User: The target is a DUF4158 domain-containing protein from Streptomyces.

Target sequence: MARTPLDLDELVEHWTLLKDEQALVSGKRGATRLGLAVLLKFYTQYGRFPRNRAELPGEAVEFVARSVQVPASELWVRWSAGRRRCTGRGR

Starting nanobody, numbered sequentially along the chain: EVKLVESGGGLVQPGGSLRLSCAASGSTSNPILMGWYRQTPGKQRDLVADIFGGGFTDYGDSVKGRFTISRDNTKNTVYLQMNSLKPEDTAVYYCYGFKIGSKIYWGQGTQVTVSS

The structures and binding outcomes here are computational estimates, and none has been measured.

What do D50L and D58E in CDR2 do, together with I100V in CDR3?

Expert: The calculation strongly disfavors this candidate. In the parent sequence, Asp50 and Asp58 both form salt bridges with target Lys28, while Ile100 rests against target Leu40 and Tyr43. No reliable complex emerges, but removing one charge and moving the other plausibly spoils the pairing with the lysine.

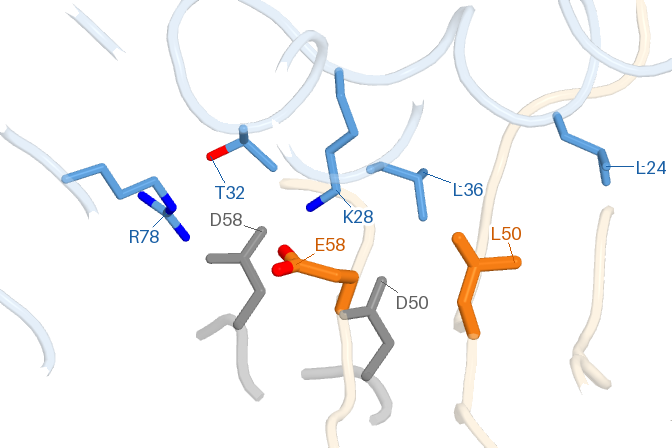
D58E and D50L near target Lys28, Thr32 and Leu36, with old side chains gray, new ones orange and target residues blue. In every panel, a dashed line is a polar contact in that particular model; some don't hold up in repeat predictions, and the text doesn't count them.

User: What about F52I and F56L in CDR2?

Expert: They are predicted to be deleterious. Binder Phe52 lies against target Leu36, Leu39, Leu40 and Phe49, and Phe56 against target Leu39, Phe49, Trp79 and Arg83. The candidate's placement is uncertain, though two smaller side chains may cover this largely hydrophobic patch less well.

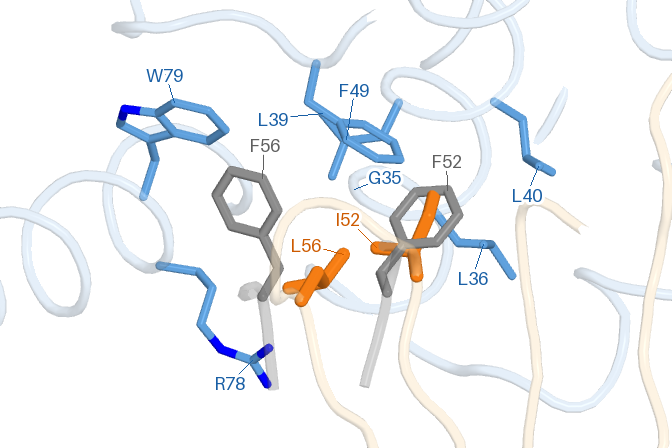
F56L and F52I with target Leu36, Leu39, Phe49 and Trp79.

User: And F52P and F56Y, with F98Q in CDR3?

Expert: This set is disfavored. Besides altering both CDR2 rings, it puts a polar amide where binder Phe98 meets target Leu24 and Leu40. Proline could also strain the backbone, but without a dependable model the cause stays open.

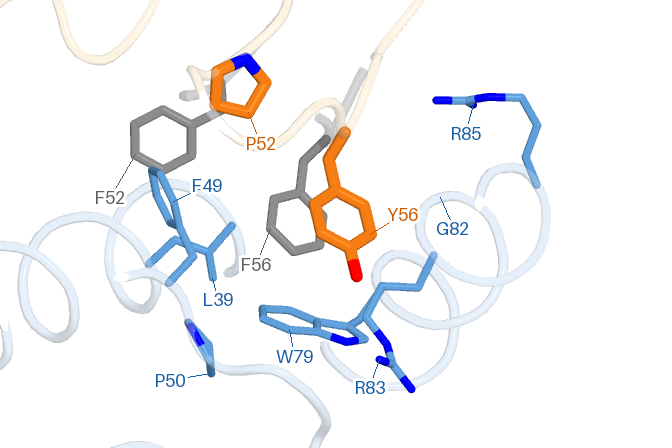
F56Y and F52P, overlaid on the parent's pose, near target Leu39, Phe49 and Trp79.

User: How do F98Y and G101H in CDR3 fare?

Expert: They are predicted to be beneficial, and both enter the parent sequence. Binder Tyr98 keeps the ring's contacts with target Leu24 and Leu40, and now also touches and hydrogen-bonds to target Asp20. His101 grazes target Leu18 and Asp20, where glycine had no steady contact. Tyrosine seems suited to this border between nonpolar and acidic surface, although the mutations are not tested separately.

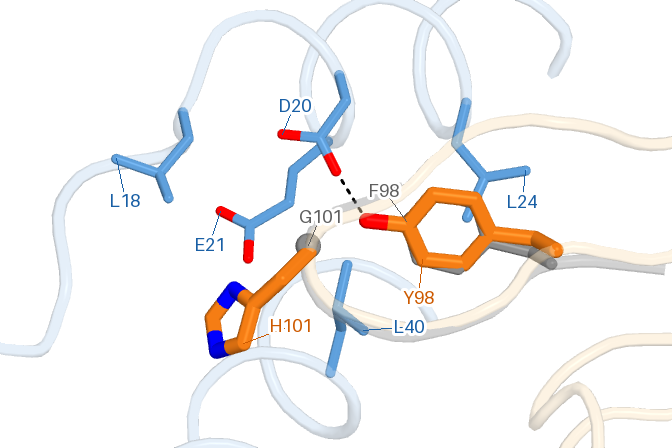
F98Y and G101H with target Leu18, Asp20, Leu24 and Leu40.

User: What happens with D50E and G54D in CDR2?

Expert: The pair is predicted to be strongly deleterious. It lengthens binder Asp50, a partner of target Lys28, and replaces a glycine that skims target Phe49. The new contacts are unresolved, but either altered salt-bridge geometry or a charge beside that ring could be costly.

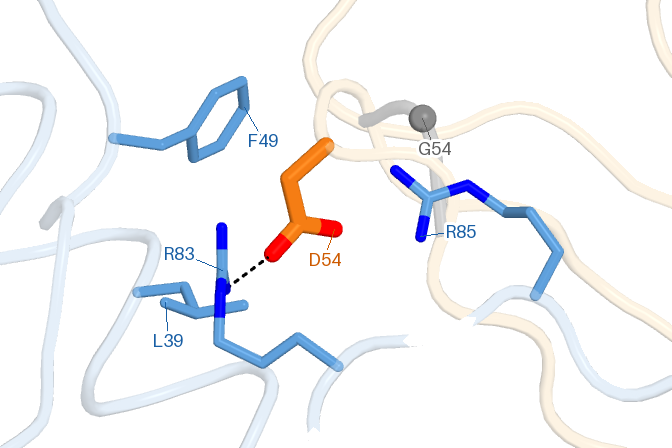
G54D near target Leu39, Phe49 and Arg83.

User: Suppose G53L and G54N are combined with I100P.

Expert: The calculation favors them, and all three are carried forward. The binder's glycines only brushed target Phe49. Now Leu53 and Asn54 both rest against it, with Leu53 also reaching target Tyr43, while Pro100 retains isoleucine's contacts with target Tyr43 and Thr44.

The binder also shifts: its Ile32 gains target Leu40, its Tyr96 gains target Leu24, and its Tyr98 leaves target Asp20 to hydrogen-bond with Glu21. Fuller coverage of the aromatic patch may help, but no single mutation can take the credit.

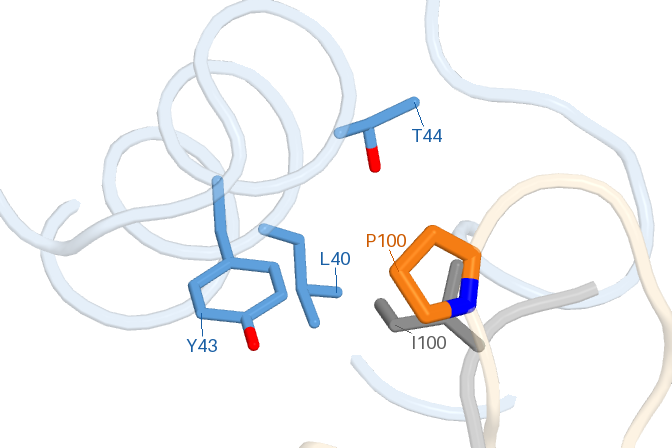
I100P with target Leu40, Tyr43 and Thr44.

User: What about H101S and I104V in CDR3?

Expert: They are strongly disfavored. In the parent sequence, His101 touches target Thr44, and Ile104 contacts target Asp20 and Leu24, with a backbone hydrogen bond to Asp20. Shortening both side chains may leave the loop poorly supported, though the candidate has no trustworthy pose to confirm it.

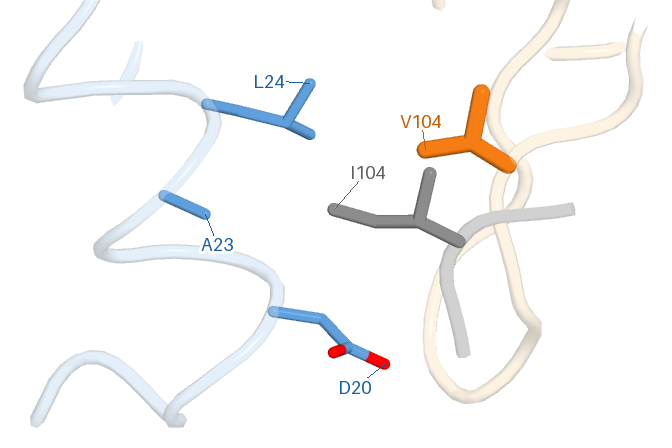
I104V beside target Asp20, Ala23 and Leu24.

User: And F52L, K103G and I104L?

Expert: These are predicted to be neutral, so the parent sequence stays. Binder Leu52 keeps target Phe49 but loses the ring's contacts with Leu36, Leu39 and Leu40. Binder Leu104 reproduces isoleucine's contacts, and position 103 still only grazes target Asp20. Elsewhere, binder Tyr98 regains target Asp20 and His101 loses target Thr44. The ring at 52 appears dispensable in this setting.

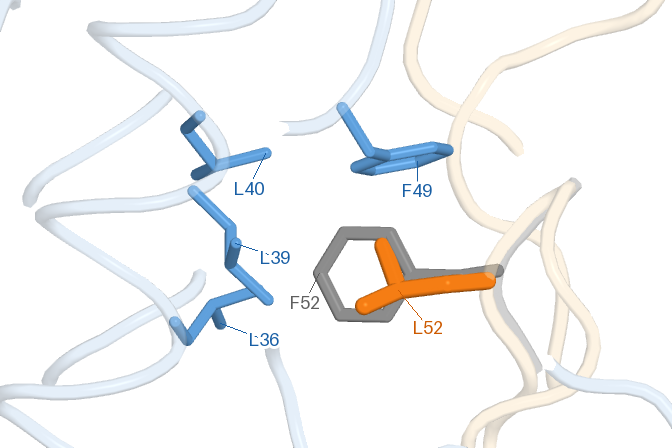
F52L with target Leu36, Leu39, Leu40 and Phe49.

User: What do I32F and L33W in CDR1 do alongside F52I?

Expert: The calculation shows little change, and they are not kept. Binder Phe32 meets target Leu40, Tyr43 and Phe49, as isoleucine did. Trp33 extends beyond target Leu24 to Val25, Leu36 and Leu40, while Ile52 retains only target Leu36 and Phe49. Binder Leu47 loses target Lys28, and Tyr98 loses target Leu40. The added bulk may simply redistribute the packing.

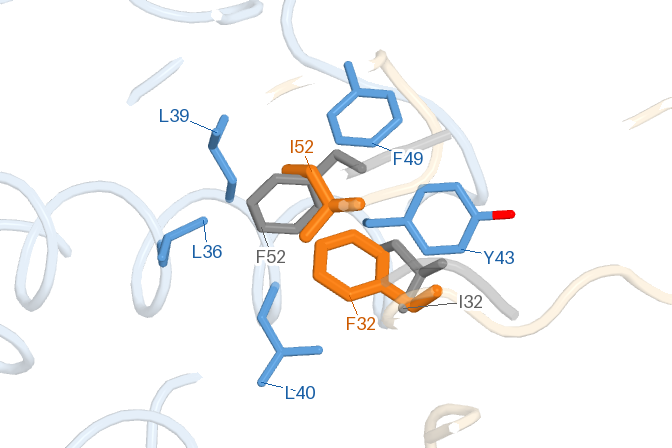
I32F and F52I with target Leu36, Leu40, Tyr43 and Phe49.

User: How about I32W with N54V?

Expert: The predicted effect is strongly deleterious. Binder Trp32 adds target Leu36 and Leu39 to isoleucine's contacts, and Val54 stays against target Phe49. However, the pose moves, separating binder Phe56 from target Leu39 and Tyr96 from target Leu24, and breaking Tyr98's hydrogen bond to target Glu21. The large indole may gain its contacts by displacing the rest of the interface.

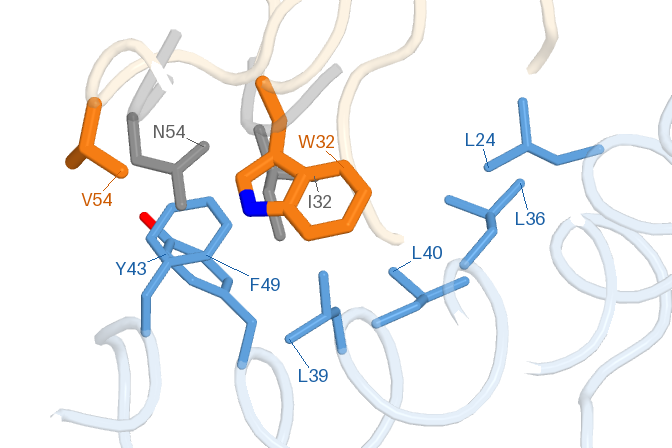
I32W and N54V with target Leu36, Leu39, Tyr43 and Phe49.

User: What if N54G is paired with I104F?

Expert: The calculation weighs heavily against it. Glycine removes the binder side chain lying against target Phe49, and phenylalanine may be too bulky beside target Asp20 and Leu24. Both ideas are tentative because the complex is not confidently modelled.

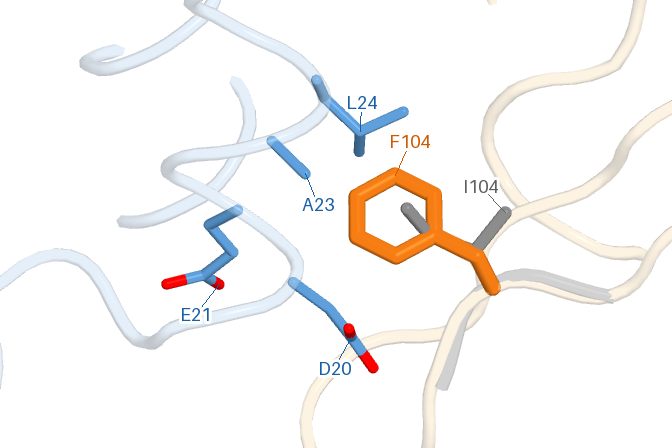
I104F, overlaid on the parent's pose, near target Asp20, Glu21 and Leu24.

User: And I32E with I104N?

Expert: This candidate is strongly disfavored. Binder Ile32 sits among target Leu40, Tyr43 and Phe49, and Ile104 covers target Leu24. No clear binding mode is predicted, but burying a charge or an amide against such nonpolar surfaces would be expected to cost affinity.

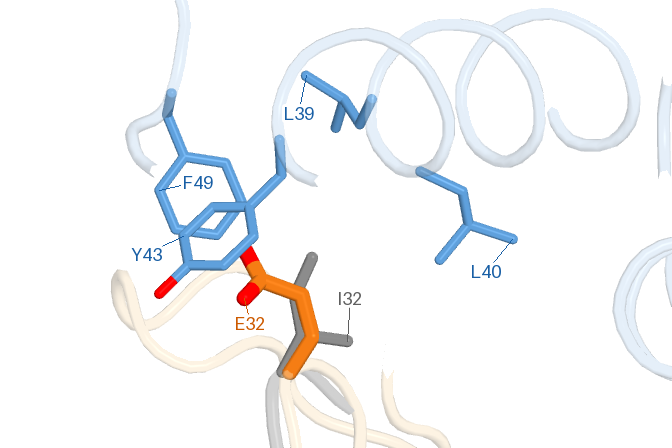
I32E, overlaid on the parent's pose, near target Leu40, Tyr43 and Phe49.

User: What comes of D58N and S102N?

Expert: They are predicted to be highly deleterious. Binder Asn58 lacks the charge for aspartate's salt bridge with target Lys28, whereas Ser102 makes only glancing contact with target Asp20. The lost charge is the likelier cause, though there is no reliable structure to check.

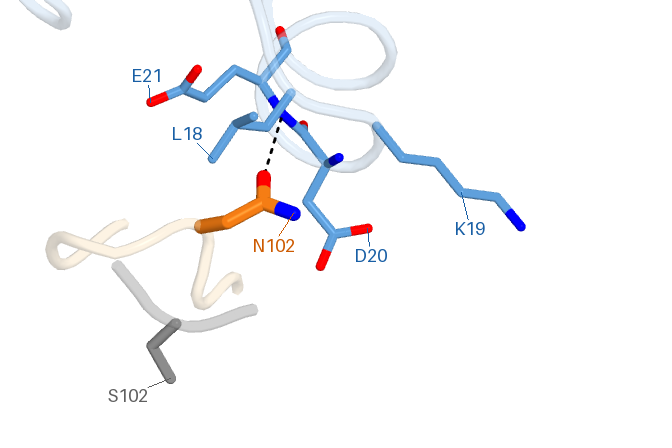
S102N near target Leu18, Lys19, Asp20 and Glu21.

User: What about N54A with Y96K in CDR3?

Expert: The pair is strongly disfavored by the calculation. It trims binder Asn54, which touches target Phe49, and substitutes a charged chain for the Tyr96 ring against target Leu24. Either could weaken the packing, and the uncertain pose cannot distinguish them.

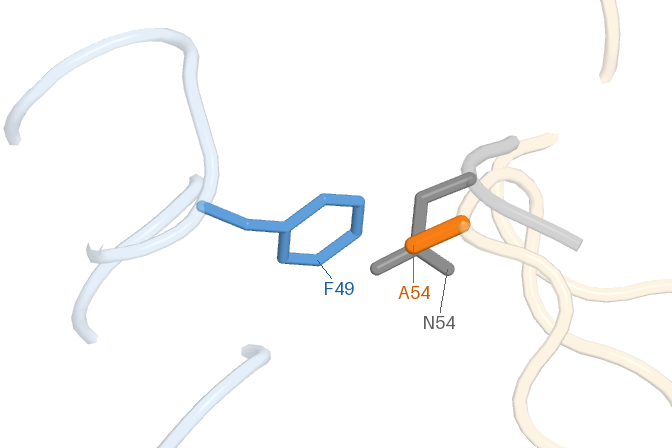
N54A beside target Phe49.

User: How does F52L fare with P100V?

Expert: This candidate is favored and becomes the parent sequence. Binder Leu52 keeps only target Leu36 from the ring's contacts, and Val100 holds target Tyr43 but loses Thr44. Binder His101 also leaves that threonine, while Tyr98 regains target Asp20. These contacts do not readily explain the gain. F52L appeared earlier in a neutral candidate and Val100 in a strongly disfavored one, so their value may depend on the accompanying residues.

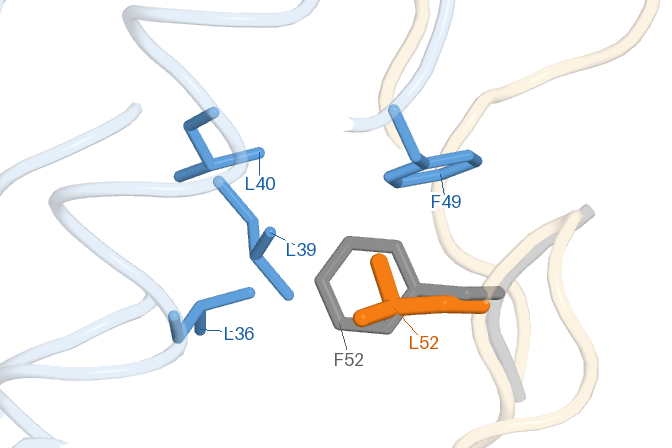
F52L near target Leu36, Leu39, Leu40 and Phe49.

User: And F56G, T57A and K103G?

Expert: They are predicted to be deleterious. Binder Gly56 gives up the ring's contact with target Trp79 and merely brushes Arg85, Ala57 loses threonine's hydrogen bond to target Ser80, and position 103 still skims target Asp20. Binder Leu52 trades target Leu36 for Phe49, Asp58 gains target Thr32, and Tyr98 loses its Asp20 contact and Glu21 hydrogen bond on the target. Since K103G also occurred in a neutral candidate, the CDR2 losses seem the likelier cause.

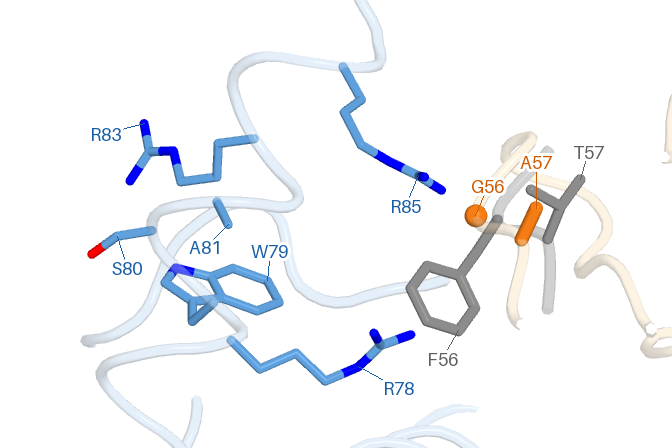
F56G and T57A with target Trp79, Ser80 and Arg85.

User: What do F56W and Y98R do?

Expert: The calculation strongly disfavors them. Binder Trp56 reaches beyond target Trp79 to Gly35, Leu39 and Arg78. Arg98 forms salt bridges with target Asp20 and Glu21 and keeps Leu24, but loses tyrosine's contact with Leu40.

The pose shifts, adding contacts from binder Thr57, Asp58 and His101, while Tyr96 loses target Leu24 and Ile104 loses both its packing and its backbone bond with target Asp20. The new interactions apparently do not make up for unseating this part of CDR3.

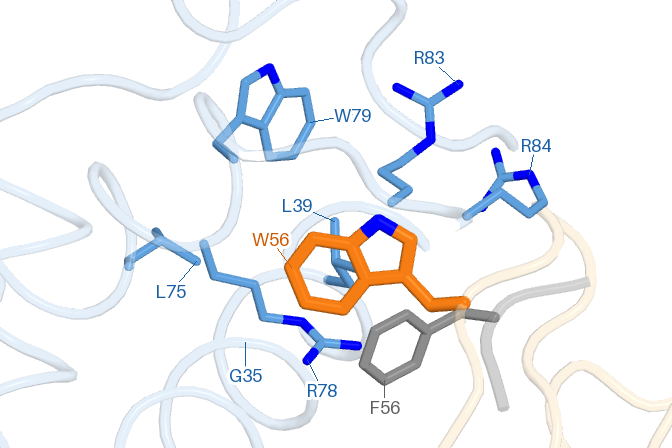
F56W with target Gly35, Leu39, Arg78 and Trp79.

User: Which design comes out best, and what does this target want from a binder?

Expert: The best carries F52L, G53L, G54N, F98Y, I100V and G101H relative to the start. It is strongly favored over the starting nanobody, and its interface is confidently predicted.

Final sequence: EVKLVESGGGLVQPGGSLRLSCAASGSTSNPILMGWYRQTPGKQRDLVADILLNGFTDYGDSVKGRFTISRDNTKNTVYLQMNSLKPEDTAVYYCYGYKVHSKIYWGQGTQVTVSS

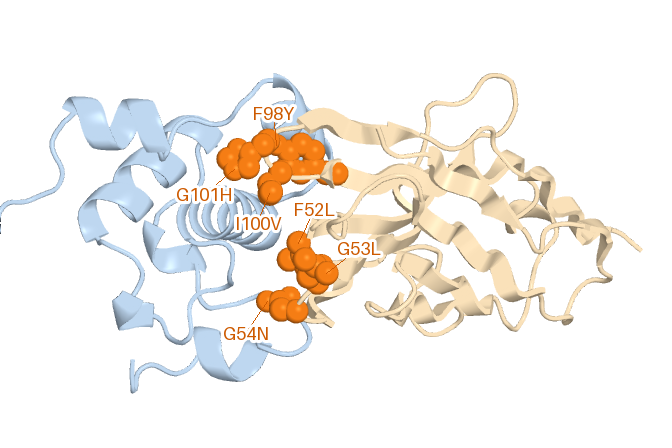
The whole final complex, with the target pale blue, the binder pale orange and side chains that differ from the start as orange spheres.

The predictions favor moderately sized hydrophobic side chains over the target's Leu24, Leu36, Leu40, Tyr43 and Phe49. Binder Ile32, Leu33, Leu52, Leu53 and Val100 supply these, with Asn54 also against Phe49. In CDR3, they favor Tyr96 against target Leu24, Tyr98 spanning the target's leucines and its acidic Asp20 and Glu21, and isoleucine or leucine at 104, whose backbone bonds to Asp20.

They also favor keeping binder Asp50 and Asp58 paired with target Lys28, Phe56 against target Trp79, and Thr57 hydrogen-bonded to target Ser80. Framework Asp61 adds a salt bridge to target Arg29, though no candidate tests it.

Since every candidate combines mutations, the cautions are inferences. The predictions argue against altering the two CDR2 aspartates, putting charges against the hydrophobic surface, replacing Asn54, or adding bulk that displaces existing CDR3 contacts, as tryptophan at 32 or 56 may do.